Biochemist: The target is a transcriptional repressor from Hornefia, possibly just one domain of it.

Target sequence: MTKYARKIAQIVDGSNDHLTAEQIFLRMKKEYPGIVLASVYNNLNMLCDTGRVRRLLIEGSPDRFDKTLRHDHVVCNVCGKLSDFKFRDLTREIEEELGGSIESYDLKINYICPECRRAMKKNQNNS

Starting minibinder: QSARRRSRRYFITIYFTAFALDLADGEPQPARITIQIRFRLNFNRPGGRATRIFRIVIRQLNRSLGGFFYFFAFRVSRVYSRRRR

In silico complex, binder last:
């Protein structure tokens, strides 16, 4: 594994955020000022292909990159709080439904957490 | 099948629009649910099965988060597939 690939993997593994390639690039530039974005993409593609990093596809947004240990994510749209719940592994049920094997899956839920909903209700009640 | 074919990967991303009924105050809120499935082989018919995958996901959400919310779904919002090479 190259020096760049190793450092990129460390950045992804040490983050609880779902980083974009640009965010990873900015962190890489601090240690390697001559790095170009294309190199970050090439190393991320290789790390994803070898199973060391997971790629998260978001419609209309840049891809994000996450740790390989599966964590289902529950995210509040207001405060941004991220919860790594361990839901039951649904692989078998998904494979039965699709009629074929899957390599893996990722599950993400975006909602408004109870604390933010209560705060929003207090603001509405001041009339 | 060559070794090159066995290394092929596809993503299917399914977006769900669902509602989460907040059990503390009974108010529904919209929730967006995203599942990304990685395949080793091409999968041509996800649309008709997306609804059933969605029910599997909702059942699990209600088991795990059912003390705070009750999730109920009313549609698959989008299915996106992308070939990786």
């Amino acid at each position: 594994m190259t020096k760049y690939a190793r450092k990129i993997a460390q950045i992804v593994d040490g983050s609880n955020d779902h980083l974009t390639a640009e965010q990873i690039f900015l962190r890489m530039k601090k240690e390697y000022p001559g790095i170009v974005l294309a190199s970050v993409y090439n190393n991320l593609n290789m790390l994803c292909d070898t199973g060391r990093v997971r790629r998260l596809l978001i419609e209309g947004s840049p891809d994000r990159f996450d740790k390989t240990l599966r964590h289902d994510h529950v995210v509040c749209n207001v405060c941004g709080k991220l919860s790594d719940f361990k839901f039951r592994d649904l692989t078998r049920e998904i494979e039965e439904e699709l009629g074929g094997s899957i390599e893996s899956y990722d599950l993400k839920i975006n909602y408004i957490c109870p604390e933010c909903r209560r705060a929003m209700k207090k603001n509405q009640n001041n009339s | 099948q060559s070794a090159r074919r066995r290394s092929r990967r596809y993503f299917i991303t399914i977006y769900f629009t669902a509602f989460a009924l907040d059990l503390a105050d009974g108010e529904p809120q919209p929730a967006r649910i995203t599942i990304q499935i990685r395949f080793r082989l091409n999968f041509n018919r996800p649309g008709g099965r997306a609804t059933r995958i969605f029910r599997i996901v909702i059942r699990q959400l209600n088991r795990s988060l059912g003390g705070f919310f009750y999730f109920f779904a009313f549609r698959v919002s989008r299915v996106y597939s992308r070939r990786r090479r």

Structural biologist: All the structures and binding effects we discuss are computed predictions rather than bench measurements.

Biochemist: Could R32E+Y80R cost the binder some of its grip on the target?

Structural biologist: No, the predicted grip stays about the same, so the starting design remains the reference. R32, in the binder's second strand, pairs its backbone with the target's N110. E32 does not, but the pose shifts and the binder's T34 takes over that pairing. Position 80 makes no lasting contact either way.

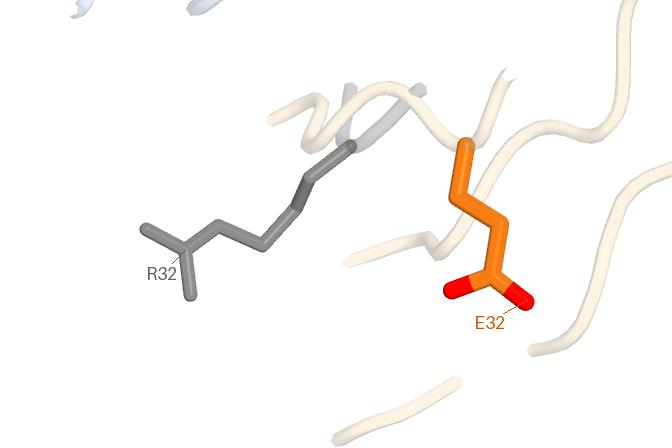
R32E with the old binder laid onto the new pose: old side chain gray, new one orange, and no target residue, blue in the close-ups, near enough to draw. These views use one predicted model apiece and draw its polar contacts as dashes; the text goes by what most predictions agree on, which may be fewer bonds.

Biochemist: Tighter or looser binding after F11Y+F71Y+R78F?

Structural biologist: Neither, really, in the prediction, and the reference stands. In a shifted pose, the first-strand ring at 11 moves from the target's L57 to its E103. Position 71 loses a faint contact with the target's I109, and 78 stays uninvolved.

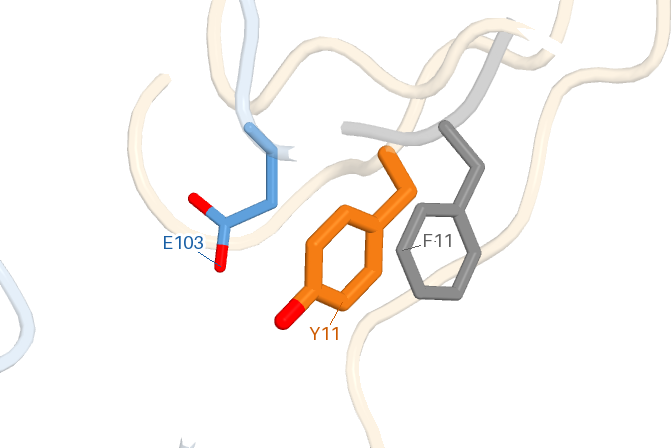
F11Y beside the target's E103, with the old binder laid onto the new pose.

Biochemist: Summarise the binding consequence of Q60D+S64V+R78Y.

Structural biologist: Essentially unaltered predicted binding, so nothing is kept. On the binder's helix, Q60 lies against the target's F87, R88 and L90, while the shorter D60 reaches only F87. V64 adds the target's F85 to serine's contact with F87, perhaps compensating, though the pose also moves. Position 78 remains idle.

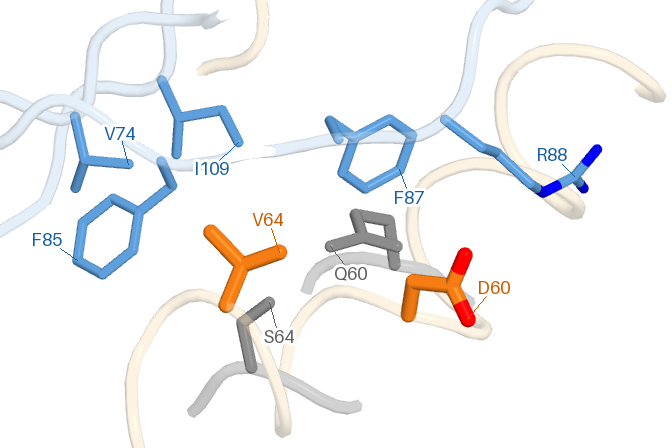
Q60D and S64V near the target's F85, F87, R88 and I109, with the old binder laid onto the new pose.

Biochemist: Could Q36D+R38Q weaken the grip?

Structural biologist: Yes, the modelled grip loosens, and the candidate is dropped. Q36 and R38 make backbone hydrogen bonds along the target's strand, at D106 and at E103 and S104 respectively. The variant has no reliable placement, but adding negative charge and removing positive charge beside an acidic stretch plausibly hurts. Aspartate also favors strands poorly.

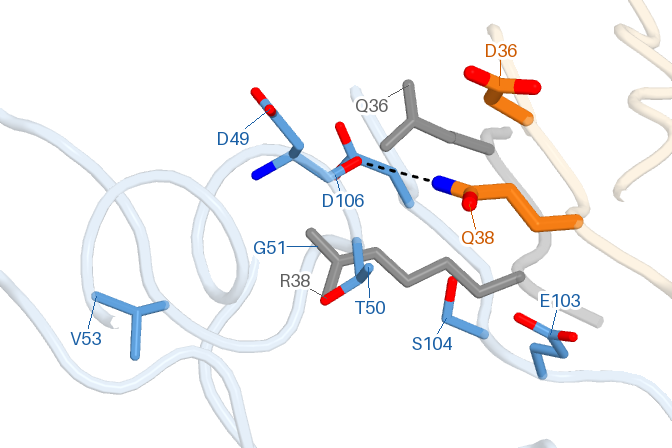
R38Q and Q36D with target residues including E103, S104 and D106.

Biochemist: Tighter or looser with Y15K+F69L?

Structural biologist: Looser, by prediction, so we keep the reference. F69, in the binder's third strand, rests against the target's Y111 and P114, and leucine lacks its broad aromatic face. Y15 has no regular target contact but might support the fold. With the variant's position uncertain, either change could be responsible.

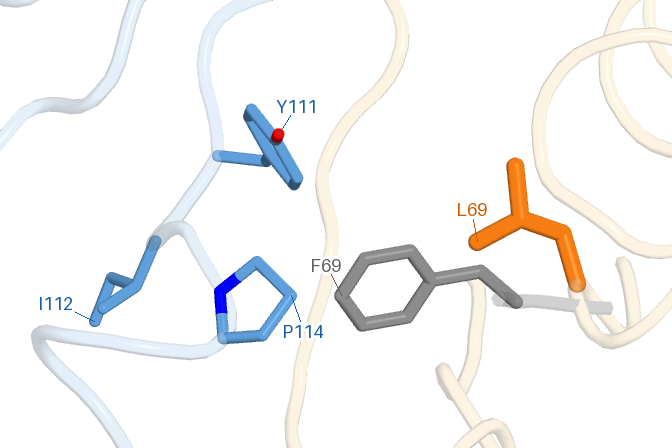
F69L near the target's Y111, I112 and P114, with the variant laid onto the earlier pose.

Biochemist: What is the consequence of R32I+R49P+F69L?

Structural biologist: Reduced predicted binding, with no dependable pose, and it is set aside. The reference uses R32 to pair with the target's N110, loop residue R49 to touch its L98, and F69 to cover its Y111 and P114. F69L recurs, which raises suspicion without isolating it, and proline could also constrain the loop.

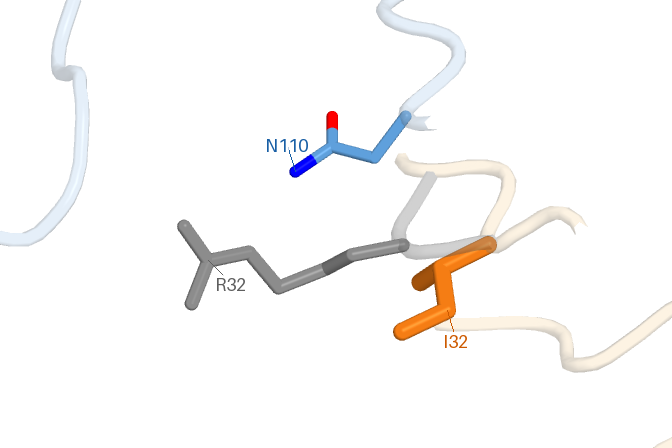
R32I beside the target's N110.

Biochemist: Could I56V+R84A cost some grip?

Structural biologist: No, the computed grip holds about level, and the reference is unchanged. On the helix, V56 touches the target's L90 and E93 just as isoleucine does, so one carbon fewer seems tolerable here. Position 84, in the tail, has no persistent contact in either form.

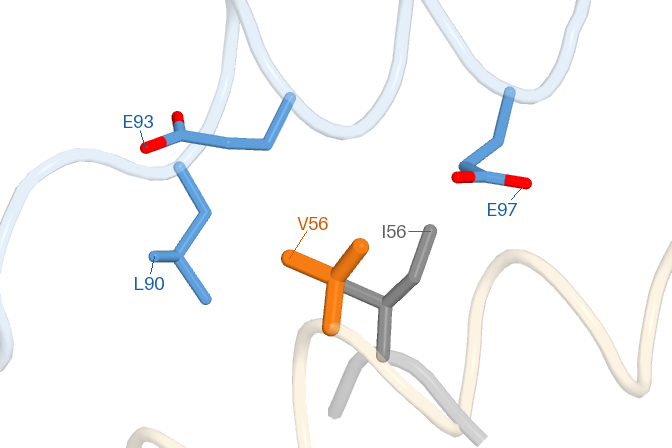
I56V among the target's L90, E93 and E97.

Biochemist: Does T34Y+Q60S+R84N bind tighter or looser?

Structural biologist: Looser, the prediction says, and it is not retained. T34 pairs its backbone with the target's K108, and tyrosine replaces a compact, strand-favoring residue with a bulky ring. Serine probably cannot span the target's F87, R88 and L90 as Q60 does. R84 has no steady partner to lose. No trustworthy pose emerges to settle the cause.

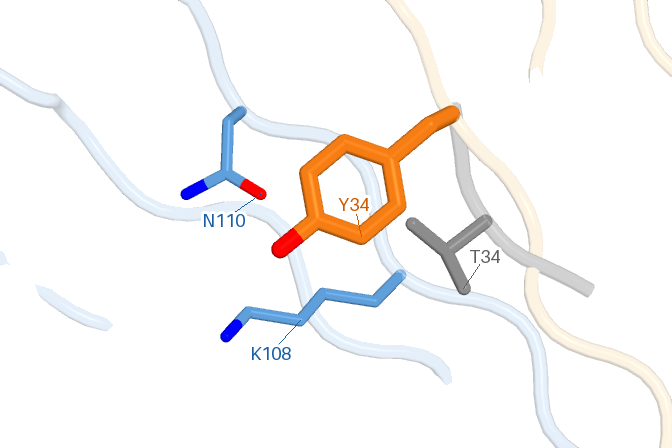
T34Y near the target's K108 and N110, with the variant laid onto the earlier pose.

Biochemist: Sum up what A31Q+R49N+L61V does to binding.

Structural biologist: Greatly enhanced predicted binding, making this the new reference. A31 only grazes the target's N110 and Y111, whereas the longer Q31 lies against its I112 and hydrogen-bonds to that backbone. Position 49 trades contact with the target's L98 for a backbone hydrogen bond to its E97. V61 keeps leucine's hydrophobic contacts with the target's F87 and I109.

The second strand also slides by two residues, so the binder's T34 pairs with the target's N110, I33 meets Y111 and I35 meets I109. Those pairings also appear with R32E+Y80R at no benefit, so sliding alone seems insufficient. Q31 may anchor the arrangement, but no change is isolated.

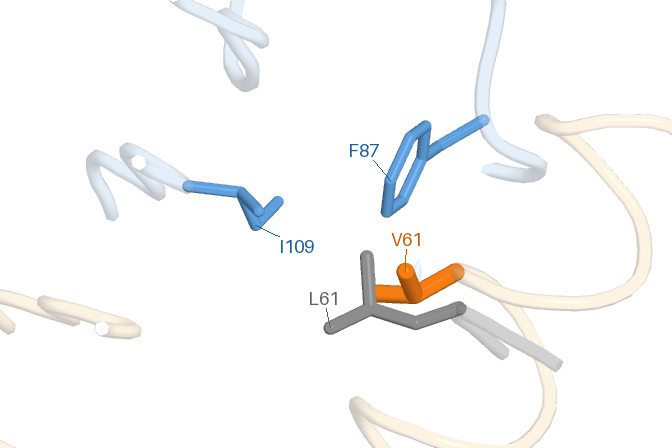
L61V against the target's F87 and I109.

Biochemist: Could I33S+R38L loosen that grip?

Structural biologist: Yes, the predicted grip loosens greatly, so the reference stays. Serine removes the hydrophobic bulk that I33 sets against the target's Y111. R38 now pairs with the target's D106, and leucine could keep those backbone bonds but offers the acid no positive charge. These are inferences, since the variant cannot be placed reliably.

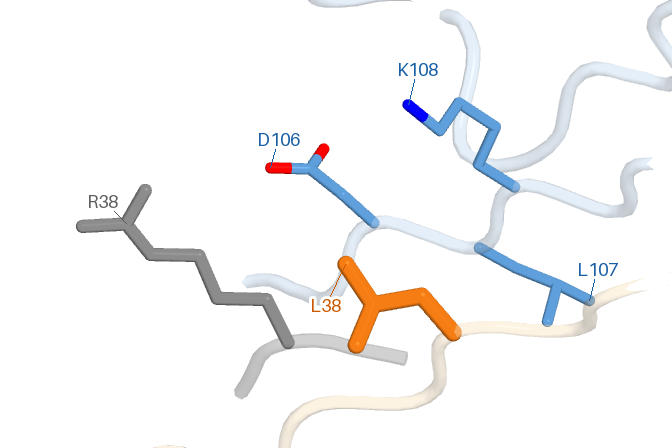
R38L near the target's D106, L107 and K108, with the variant laid onto the earlier pose.

Biochemist: Tighter or looser after Q31H+L65E+F69I?

Structural biologist: Much looser in the model, and it is discarded. The pose moves, and H31 touches the target's R117 instead of bonding to I112. L65 nestles against the target's V74 and F85, a greasy surface ill suited to a charge, and E65 leaves it. I69 loses phenylalanine's light touch on the target's Y111.

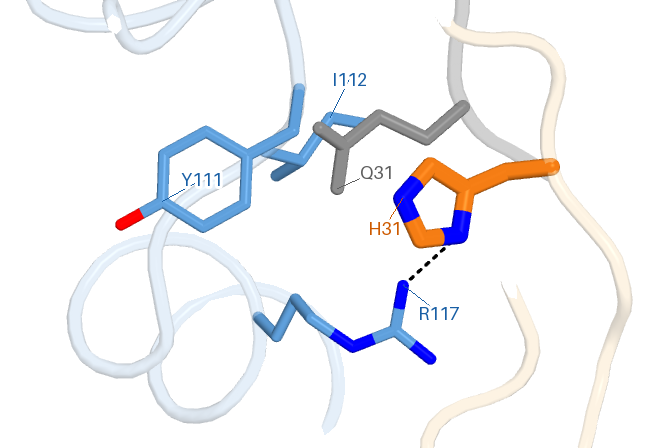
Q31H near the target's Y111, I112 and R117.

Biochemist: How would you summarise I37N+R40L?

Structural biologist: Sharply reduced predicted binding, so neither change is kept. I37 contacts the target's Y105 and L107, while polar N37 retains only L107. L40 preserves arginine's backbone pairing with the target's E103 and S104 and adds contact with its L57. The cost may lie in putting an amide in a hydrophobic spot, removing a positive charge near acids, or both.

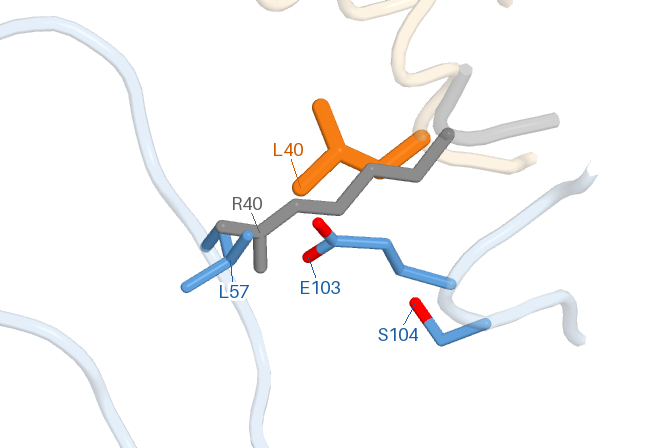
R40L with the target's L57, E103 and S104.

Biochemist: Could R52Y+Q60R cost the binder grip?

Structural biologist: Yes, a great deal of its predicted grip, and the reference holds. On the helix, R52 lies against the target's E97, while Y52 meets L98 in a shifted pose. R60 loses glutamine's contacts with the target's F87, R88 and L90. Repulsion from R88 is plausible, though position 52 also gives up a positive charge beside an acid.

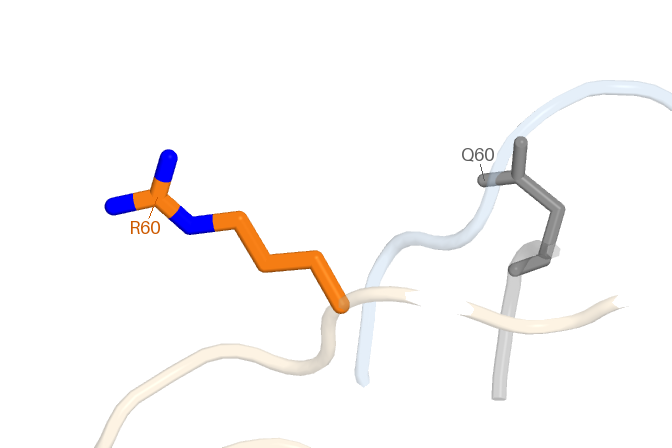
Q60R with the old binder laid onto the new pose and no target residue near enough to draw.

Biochemist: Is I35R+N49P tighter or looser?

Structural biologist: Far looser, as computed, with no credible placement, and we leave it behind. Arginine brings a charge to where I35 meets the target's hydrophobic I109. N49 makes a backbone hydrogen bond to the target's E97, and proline has no backbone hydrogen to donate. Both candidates with P49 fare poorly, though always alongside other changes.

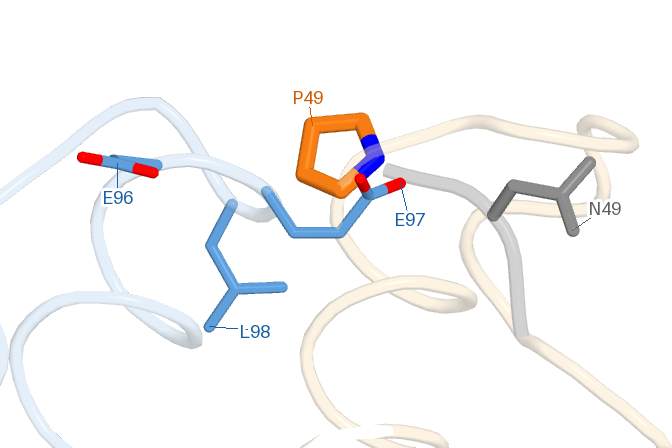
N49P near the target's E96, E97 and L98, with the variant laid onto the earlier pose.

Biochemist: Summarise the effect of Q31A+F43A+I56V on binding.

Structural biologist: Reduced predicted binding, so the reference remains. A31 touches the target's Y111 but loses the bond to I112, and the strand slips back toward its starting alignment. F43 covers the target's loop from L98 to S101, which alanine abandons. V56 keeps the target's E93 but loses L90. Since I56V is tolerated in the starting design, the other changes seem likelier causes.

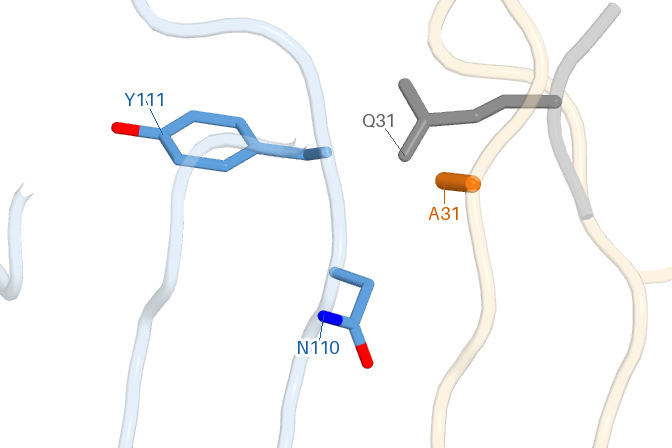
Q31A near the target's N110 and Y111, with the old binder laid onto the new pose.

Biochemist: Could D22E+N42S+I56L weaken the hold?

Structural biologist: Yes, the modelled hold loosens, and the candidate is dropped. E22 keeps aspartate's salt bridge to the target's R117, and position 42 only skims the target either way. L56 retains the target's E93 but loses L90, so leucine's different branching may fit less well, although these small differences do not firmly explain the result.

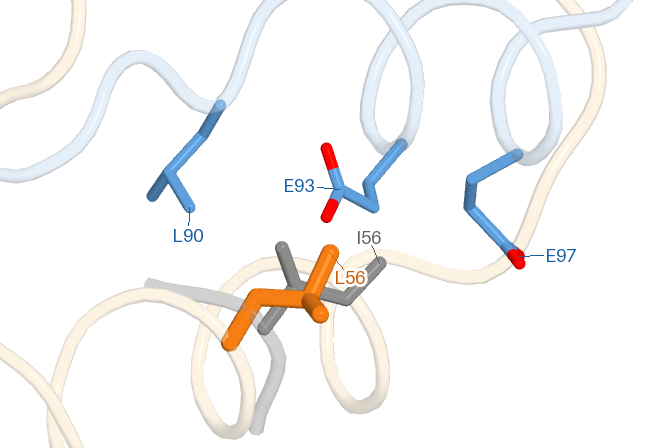
I56L among the target's L90, E93 and E97.

Biochemist: Tighter or looser after F39I+Q60E?

Structural biologist: Tighter, by prediction, and it becomes the reference. I39 keeps phenylalanine's contacts with the target's I94 and L98 and exchanges Y105 for I102, suiting this aliphatic patch. E60 keeps glutamine's contacts with the target's F87, R88 and L90, adding a salt bridge to R88 and a hydrogen bond to its backbone. Negative charge with enough reach would fit the candidates carrying aspartate, serine and arginine there, but F39I may share the credit.

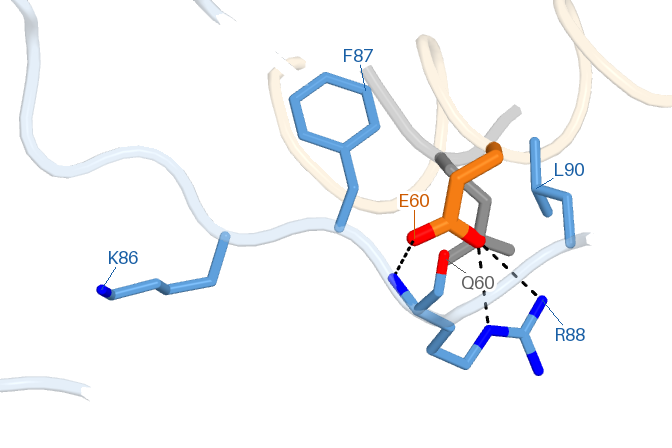
Q60E with the target's K86, F87, R88 and L90.

Biochemist: Which design is best overall?

Structural biologist: That one, carrying A31Q+F39I+R49N+Q60E+L61V. Its interface is predicted with confidence, and its computed binding is far better than the starting design's.

Final sequence: QSARRRSRRYFITIYFTAFALDLADGEPQPQRITIQIRIRLNFNRPGGNATRIFRIVIREVNRSLGGFFYFFAFRVSRVYSRRRR

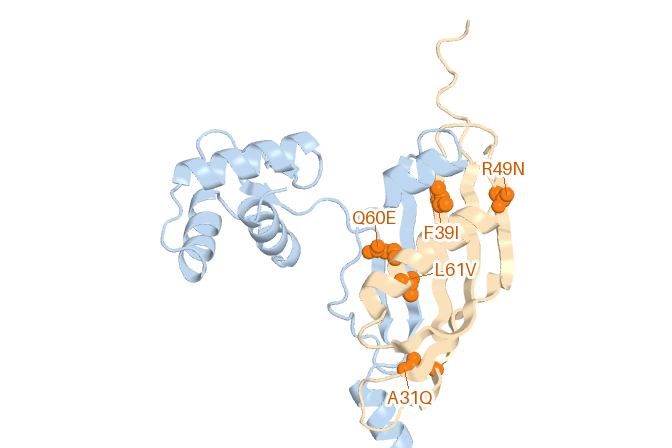
The final complex, target pale blue and binder pale orange, with side chains that differ from the start as orange spheres.

Biochemist: What does this target want from a binder?

Structural biologist: The predictions favor a strand paired along the target's edge, through binder backbone positions 34, 36, 38, 40 and 42, with glutamine at 31 bonding to the target's I112. The intervening positions 33, 35, 37 and 39 suit hydrophobic side chains, here isoleucines, facing the target's Y111, I109, Y105 and the patch around L98. Arginines at 38 and 40 complement the target's acidic D106 and E103.

Around that strand, they favor aromatic rings at binder position 43, over the target's L98 loop, and at 69, against its Y111. On the helix, they favor arginine at 52 beside the target's E97, hydrophobic residues at 53, 56 and 65 against its I94, L90 and F85, and glutamate at 60 facing its R88.

They disfavor polar or charged residues on the strand's hydrophobic face, losing the arginines near the target's acids, proline at binder position 49, an acid at 65 and a positive charge at 60. Because the changes all come in groups, each preference remains an inference.